# Reshaping a nanobody interface against a Gallibacterium tail protein

The starting design was a 126-residue nanobody (VHH), modelled with its CDR2 and CDR3 loops against a largely helical surface of a Gallibacterium tail protein.

Target sequence, possibly a single domain: MTKVKTDNQKTVTLTTKIKRGENTITDIVINKPNVFALKGLKLVDVLNVDVDAITKLLPRVTSPALTEMEIKSLDIVDFTELATSVITFFIKPDQLETA

Starting nanobody: QVQLVESGGGSVQAGGSLRLSCAASGNIDHVKTMGWFRQAPGKEREGVAALNVLFGFTYYADSVKGRFTVSLDNAKNTVYLQMNSLKPEDTALYYCAATRFFLGPLALRPELYSYWGQGTQVTVSA

Modelled complex:
Amino acid sequence: MTKVKTDNQKTVTLTTKIKRGENTITDIVINKPNVFALKGLKLVDVLNVDVDAITKLLPRVTSPALTEMEIKSLDIVDFTELATSVITFFIKPDQLETA
Amino acid sequence: QVQLVESGGGSVQAGGSLRLSCAASGNIDHVKTMGWFRQAPGKEREGVAALNVLFGFTYYADSVKGRFTVSLDNAKNTVYLQMNSLKPEDTALYYCAATRFFLGPLALRPELYSYWGQGTQVTVSA
Repeated sequence: MTKVKTDNQKTVTLTTKIKRGENTITDIVINKPNVFALKGLKLVDVLNVDVDAITKLLPRVTSPALTEMEIKSLDIVDFTELATSVITFFIKPDQLETA
Repeated sequence: QVQLVESGGGSVQAGGSLRLSCAASGNIDHVKTMGWFRQAPGKEREGVAALNVLFGFTYYADSVKGRFTVSLDNAKNTVYLQMNSLKPEDTALYYCAATRFFLGPLALRPELYSYWGQGTQVTVSA
């Protein structure tokens, strides 16, 4: 059995910068969610990329912490990149089978 | 770096059935979603059905719900589209596509897919 070393962070570079006053945000660090980060959310909704669930989860796990309004305004490719990156933390490469 | 090969297209009378296959090969470990798309003459390519390859969620266009079923054989790295109760308006070139994204409700958006097959023709006569 091969164990894979897993980082607790992943950096996503946005294709469309986020402006906050005079500053811009281009790089988002996603931290591995703990169980507390899932409070009030259903795991199945997160794994199926429910937009409301992802919009509520990302503020809890991003550095800088994104607001829900910023997430709702993302370019669609950036949204799917962030969602895919956070969901990948729930997967070990050799343990998950598709149904 | 992902190769997709469709098969199973053909001609059938309305009410009939066909089963499309899409064999995936190459660097497929990164593929998260696979889908079926179609394009009729004079129309834009549209999503038909898609599947999350890791968690098994499926997505269907309203026009095919209850008639079409997408499924995966992991052992063969092959995605199927079972098409039942076919109608003349289902006539199109059908494409298999794959992406590295988990897409959820966005799974029928063709602009989010990176790898495409050559297509297989489905013709449904009245």

Numbering runs sequentially along each chain and follows no antibody scheme. In CDR2, F55 and F57 covered a mostly hydrophobic patch around target L47, while Y59 hydrogen-bonded to target N48. In CDR3, R100 formed a salt bridge with target E81, and F101, F102, L103 and L106 lay along the target from I76 to I91.

All structures and binding outcomes described here were computed, not measured. Each variant was compared with the parent sequence, meaning the best design up to that point.

## 1. F55W/L103N

Binder F55 rested on target L47, I87 and I91, and binder L103 on target T80. The variant came out far behind in the prediction and had no reliable binding pose. Tryptophan may have crowded the patch, or asparagine may have sacrificed useful nonpolar contact; the pair could not distinguish these explanations.

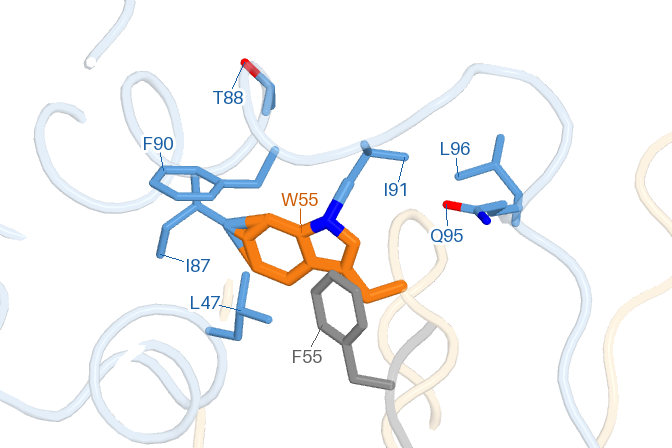
F55W near target L47, I87 and I91, with the old side chain gray, the new one orange and target residues blue. The close-ups each come from a single predicted structure, whose polar contacts are dashed; the description keeps to bonds found in a majority of the models.

## 2. F101Y

The ring of binder F101 lay against target T80 and E81. Adding a hydroxyl put the design behind in the prediction. Tyrosine kept both contacts and hydrogen-bonded to target E81, but that bond perhaps failed to repay the cost of removing water from the polar groups.

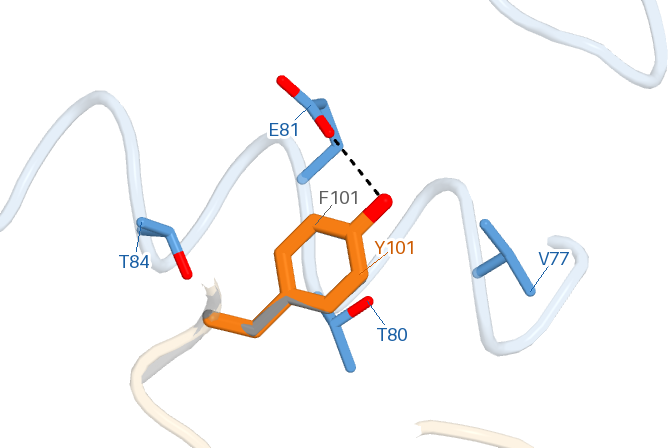
F101Y beside target V77, T80, E81 and T84.

## 3. F102V

Binder F102 touched target T84, I87 and I91, and also made a backbone hydrogen bond to that threonine. With valine, the design fell far behind and could not be placed confidently on the target. The short, branched side chain probably could not span the surface that the ring had covered.

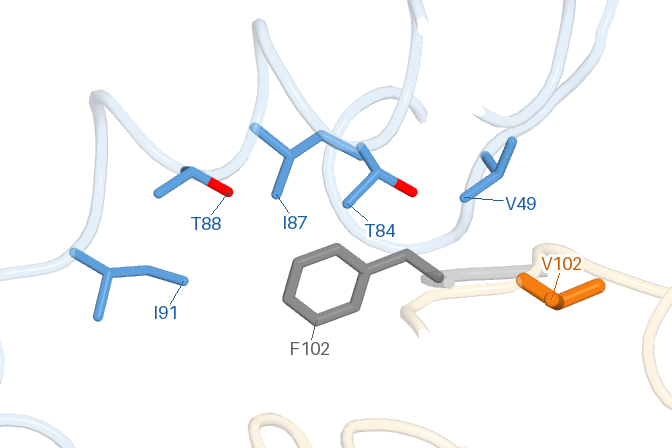
F102V, overlaid on the parent's pose, near target T84, I87 and I91.

## 4. L54N/R109T

Binder L54 only grazed target I91 and L96, while binder R109 had no consistent partner. The prediction left this variant far behind, without a dependable pose. Such sparse contacts did not explain so large a loss, although either change might have disturbed a loop.

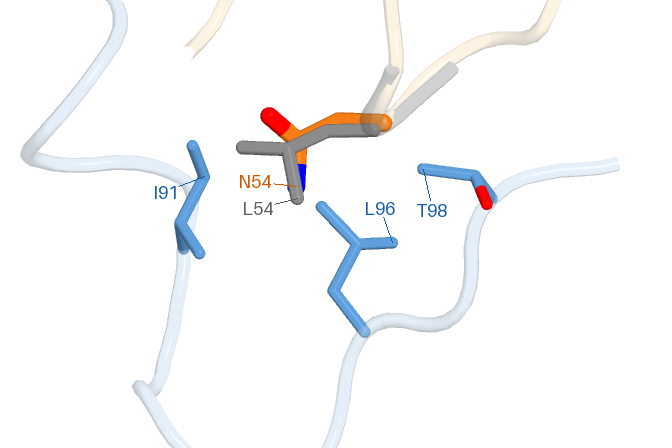
L54N, overlaid on the parent's pose, near target I91, L96 and T98.

## 5. F101N/L106F

These changes replaced binder F101, which met target T80 and E81, and binder L106, which met target I76. The pair came out far behind, and its position on the target was uncertain. Losing hydrophobic surface at binder position 101 was a plausible cause, though neither change was tested alone.

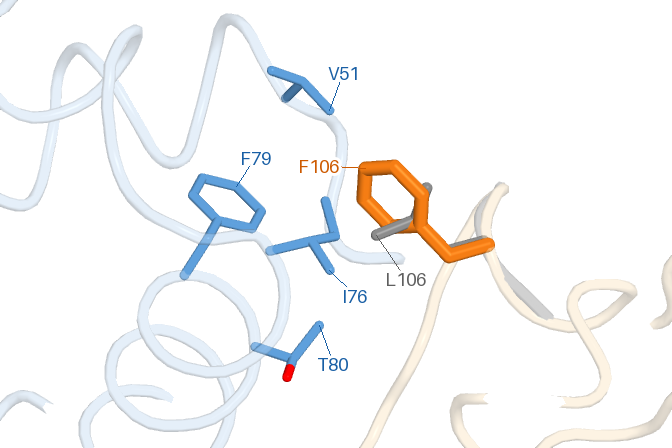
L106F, overlaid on the parent's pose, among target V51, I76, F79 and T80.

## 6. G56I

Binder G56 sat between two CDR2 phenylalanines and made no lasting target contact. Isoleucine sent the design far behind in the prediction, and no convincing pose emerged. Glycine permits backbone angles that isoleucine resists, so it may have been needed to orient the neighbouring rings.

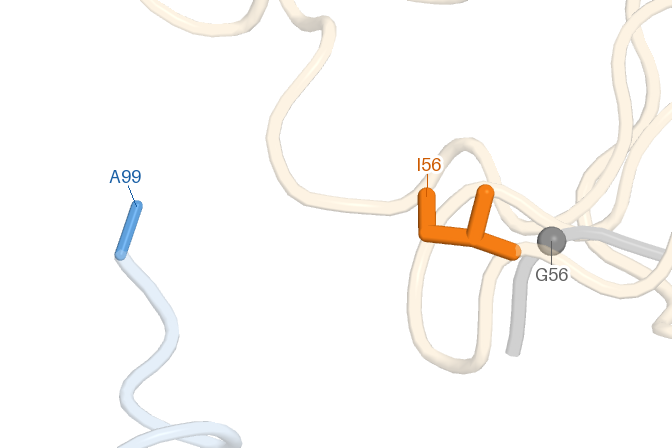
G56I shown with target A99.

## 7. K32Y

In CDR1, binder K32 had no regular contact with the target. The tyrosine variant came out ahead in the prediction and became the parent sequence. Its ring reached target T84, T88 and I91, probably helping by covering more of that surface. Nearby, target I91 gained contact with binder L54 and lost it with binder F55.

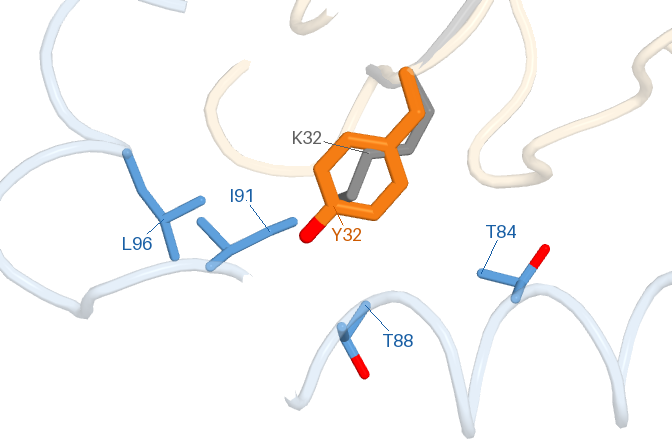
K32Y beside target T84, T88, I91 and L96.

## 8. L106I

Binder L106 leaned on target I76. Exchanging it for its isomer left the prediction about level, so the parent sequence was retained. Isoleucine touched the same residue, suggesting that moving the branch without adding reach offered little.

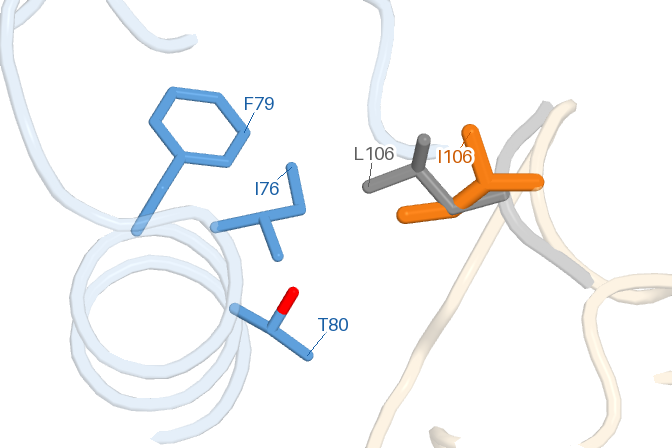
L106I near target I76, F79 and T80.

## 9. Y59F/L103F

Binder Y59 lay against target N48 and hydrogen-bonded to it, while binder L103 touched target T80. This variant finished far behind, with no trustworthy pose. The missing tyrosine hydroxyl could have been responsible, as could crowding by the new ring in CDR3.

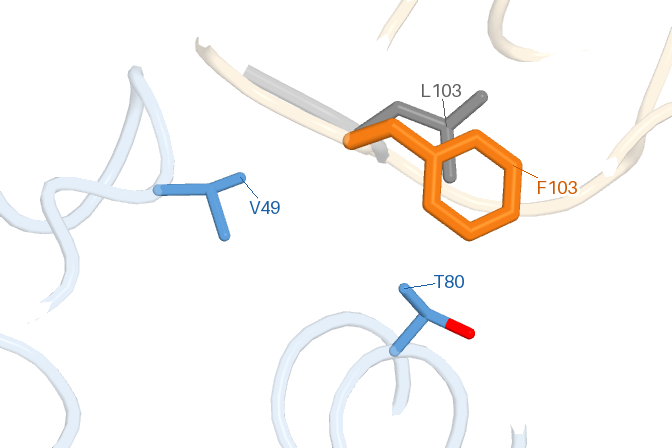
L103F, overlaid on the parent's pose, near target V49 and T80.

## 10. P105S

Binder P105 brushed target N48 and V49. Serine came out roughly even with the parent sequence and was not kept. It made no persistent contact, and binder Y59 lost its packing against target N48. Proline's rigidity was apparently dispensable in this setting.

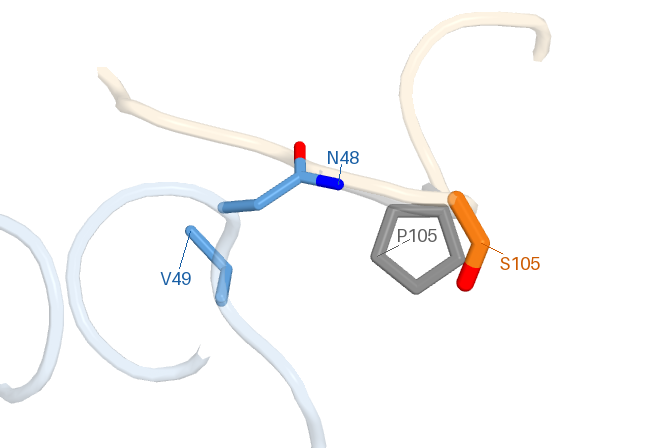
P105S beside target N48 and V49.

## 11. F101L/L106F

In the parent sequence, binder F101 contacted target T80 and E81, and binder L106 contacted target I76. Swapping the two side chains brought the design ahead in the prediction, and both changes were carried forward.

Binder L101 now met target E81 and T84, while binder F106 spread across target V51, I76, F79 and T80. Binder P105 and L112 also gained contacts with target V49 and I76, respectively. The ring probably filled this hydrophobic patch more fully. L106F had also appeared in variant 5, so the contrast suggested that position 101 needed a nonpolar residue, although that earlier design also lacked K32Y.

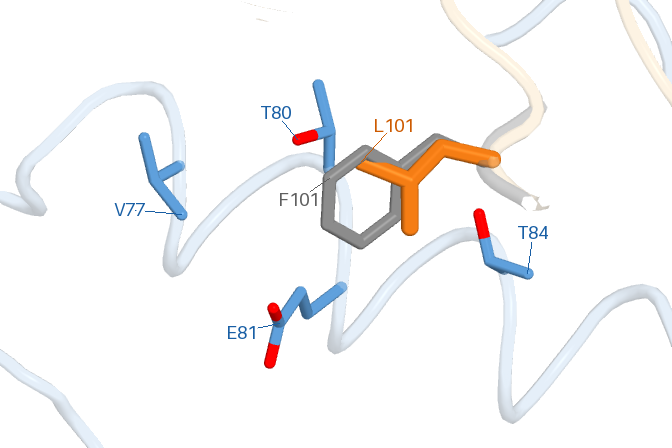
F101L beside target V77, T80, E81 and T84.

## 12. L54I/R109F

Binder L54 rested on target I91, and binder R109 just reached target I76. Together the changes came out ahead, giving a new parent sequence. Binder I54 kept target I91 and added A99, binder F109 settled against target I76, and binder L101 picked up target T80. Added nonpolar contact at either changed site could have explained the gain.

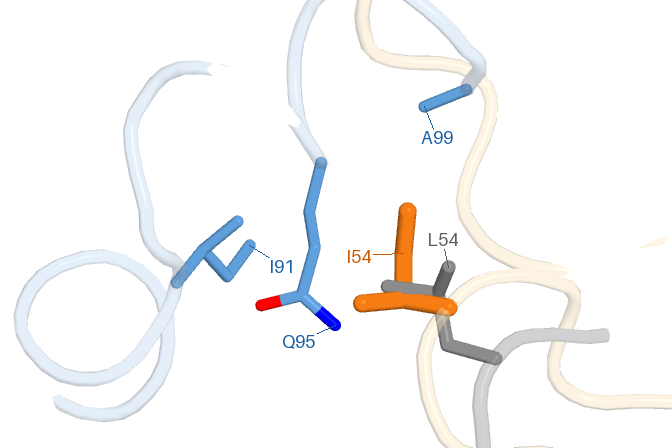
L54I near target I91, Q95 and A99.

## 13. F109S

The newly introduced binder F109 lay on target I76. With serine in its place, the prediction was essentially unchanged, and the parent sequence kept phenylalanine. The contact disappeared at no evident cost, suggesting that L54I had contributed more to the preceding gain, although removing arginine might also have helped.

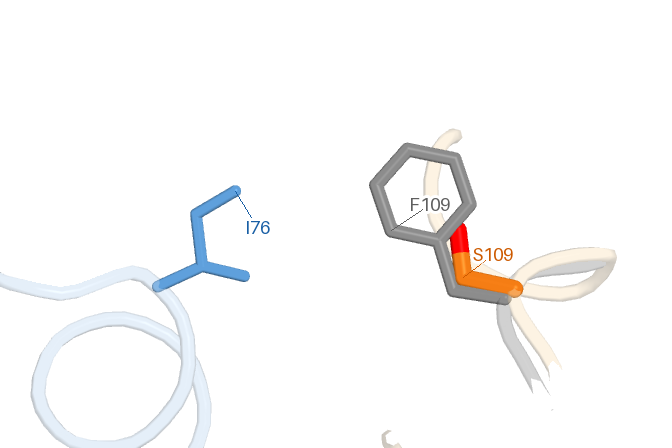
F109S shown with target I76.

## 14. G104N

Binder G104 made only glancing contact with target N48 and V49. Asparagine came out far behind in the prediction, despite packing against both and hydrogen-bonding to the backbone of target N48.

Binder F106 regained target T80, but binder H30, Y59 and P105 lost their packing against target L96, N48 and V49, respectively. Making room for a side chain probably shifted the loop at the expense of the wider fit.

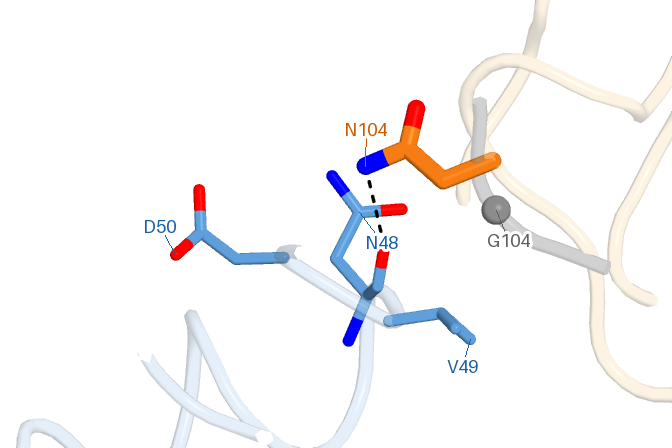
G104N beside target N48, V49 and D50.

## 15. I54L/F106L

Two original leucines were restored, replacing binder I54, which touched target I91 and A99, and binder F106, which touched target V51, I76 and F79. The reversion fell behind the parent sequence. The leucines reached only target I91 and I76, respectively, and binder P105 lost target V49. Reduced hydrophobic coverage was the likely cause, though each position's share remained unknown.

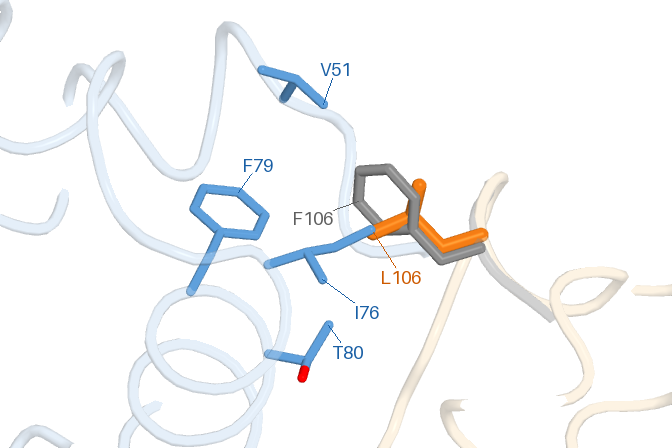
F106L among target V51, I76, F79 and T80.

## 16. F55Y/L112Y

Binder F55 covered target L47, I87 and I91, while binder L112 met target I76 and V77. In the prediction, the two tyrosines came out behind and were not adopted.

Binder Y55 lost target I91, whereas binder Y112 kept both partners. Binder F106 added target T80, but binder H30, Y59 and F109 lost packing against target L96, N48 and I76, respectively. A hydroxyl may have suited the hydrophobic patch poorly, or extra bulk at binder position 112 may have displaced its neighbours.

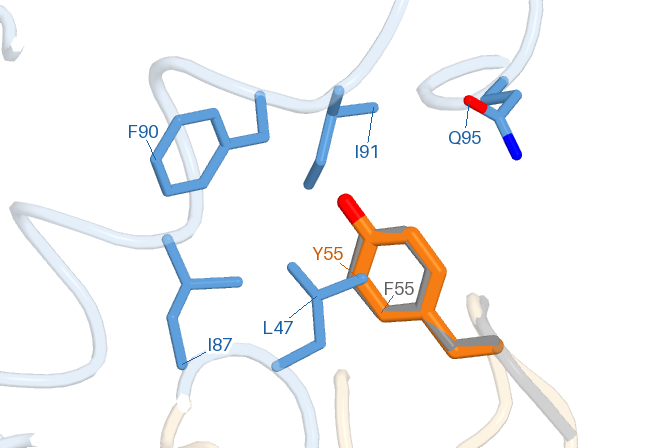
F55Y near target L47, I87, F90 and I91.

## The resulting design and the target's preferences

The best design was variant 12, which carried K32Y/L54I/F101L/L106F/R109F. It came out far ahead of the starting nanobody in the prediction, with a confidently modelled interface.

Final sequence: QVQLVESGGGSVQAGGSLRLSCAASGNIDHVYTMGWFRQAPGKEREGVAALNVIFGFTYYADSVKGRFTVSLDNAKNTVYLQMNSLKPEDTALYYCAATRLFLGPFALFPELYSYWGQGTQVTVSA

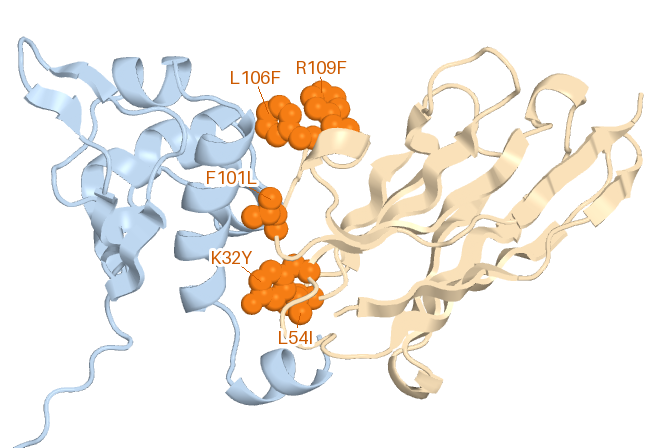
The whole final complex, with the target pale blue, the binder pale orange and side chains that differ from the start as orange spheres.

The predictions favored broad, mostly nonpolar coverage of two target regions. Around target T84, I87 and I91, they favored aromatic binder residues Y32 and F102, each supported by a single change, accompanied by I54 and F55. From target V51 and I76 across to E81, they favored binder F106 paired with L101, with L103 and L112 adding aliphatic contacts. Binder F57 and the hydrogen-bonding Y59 held the area around target N48, although neither was tested alone. Binder positions 105 and 109 tolerated serine.

The predictions argued against replacing binder G56 or G104 with bulkier residues, shrinking F102, or putting polar groups at position 101. Less certainly, because the evidence came from pairs, they disfavored asparagine at binder positions 54 and 103, larger side chains at 55 and 103, and loss of the Y59 hydroxyl. Overall, they favored extending hydrophobic contact while preserving these loop glycines over adding new hydrogen bonds.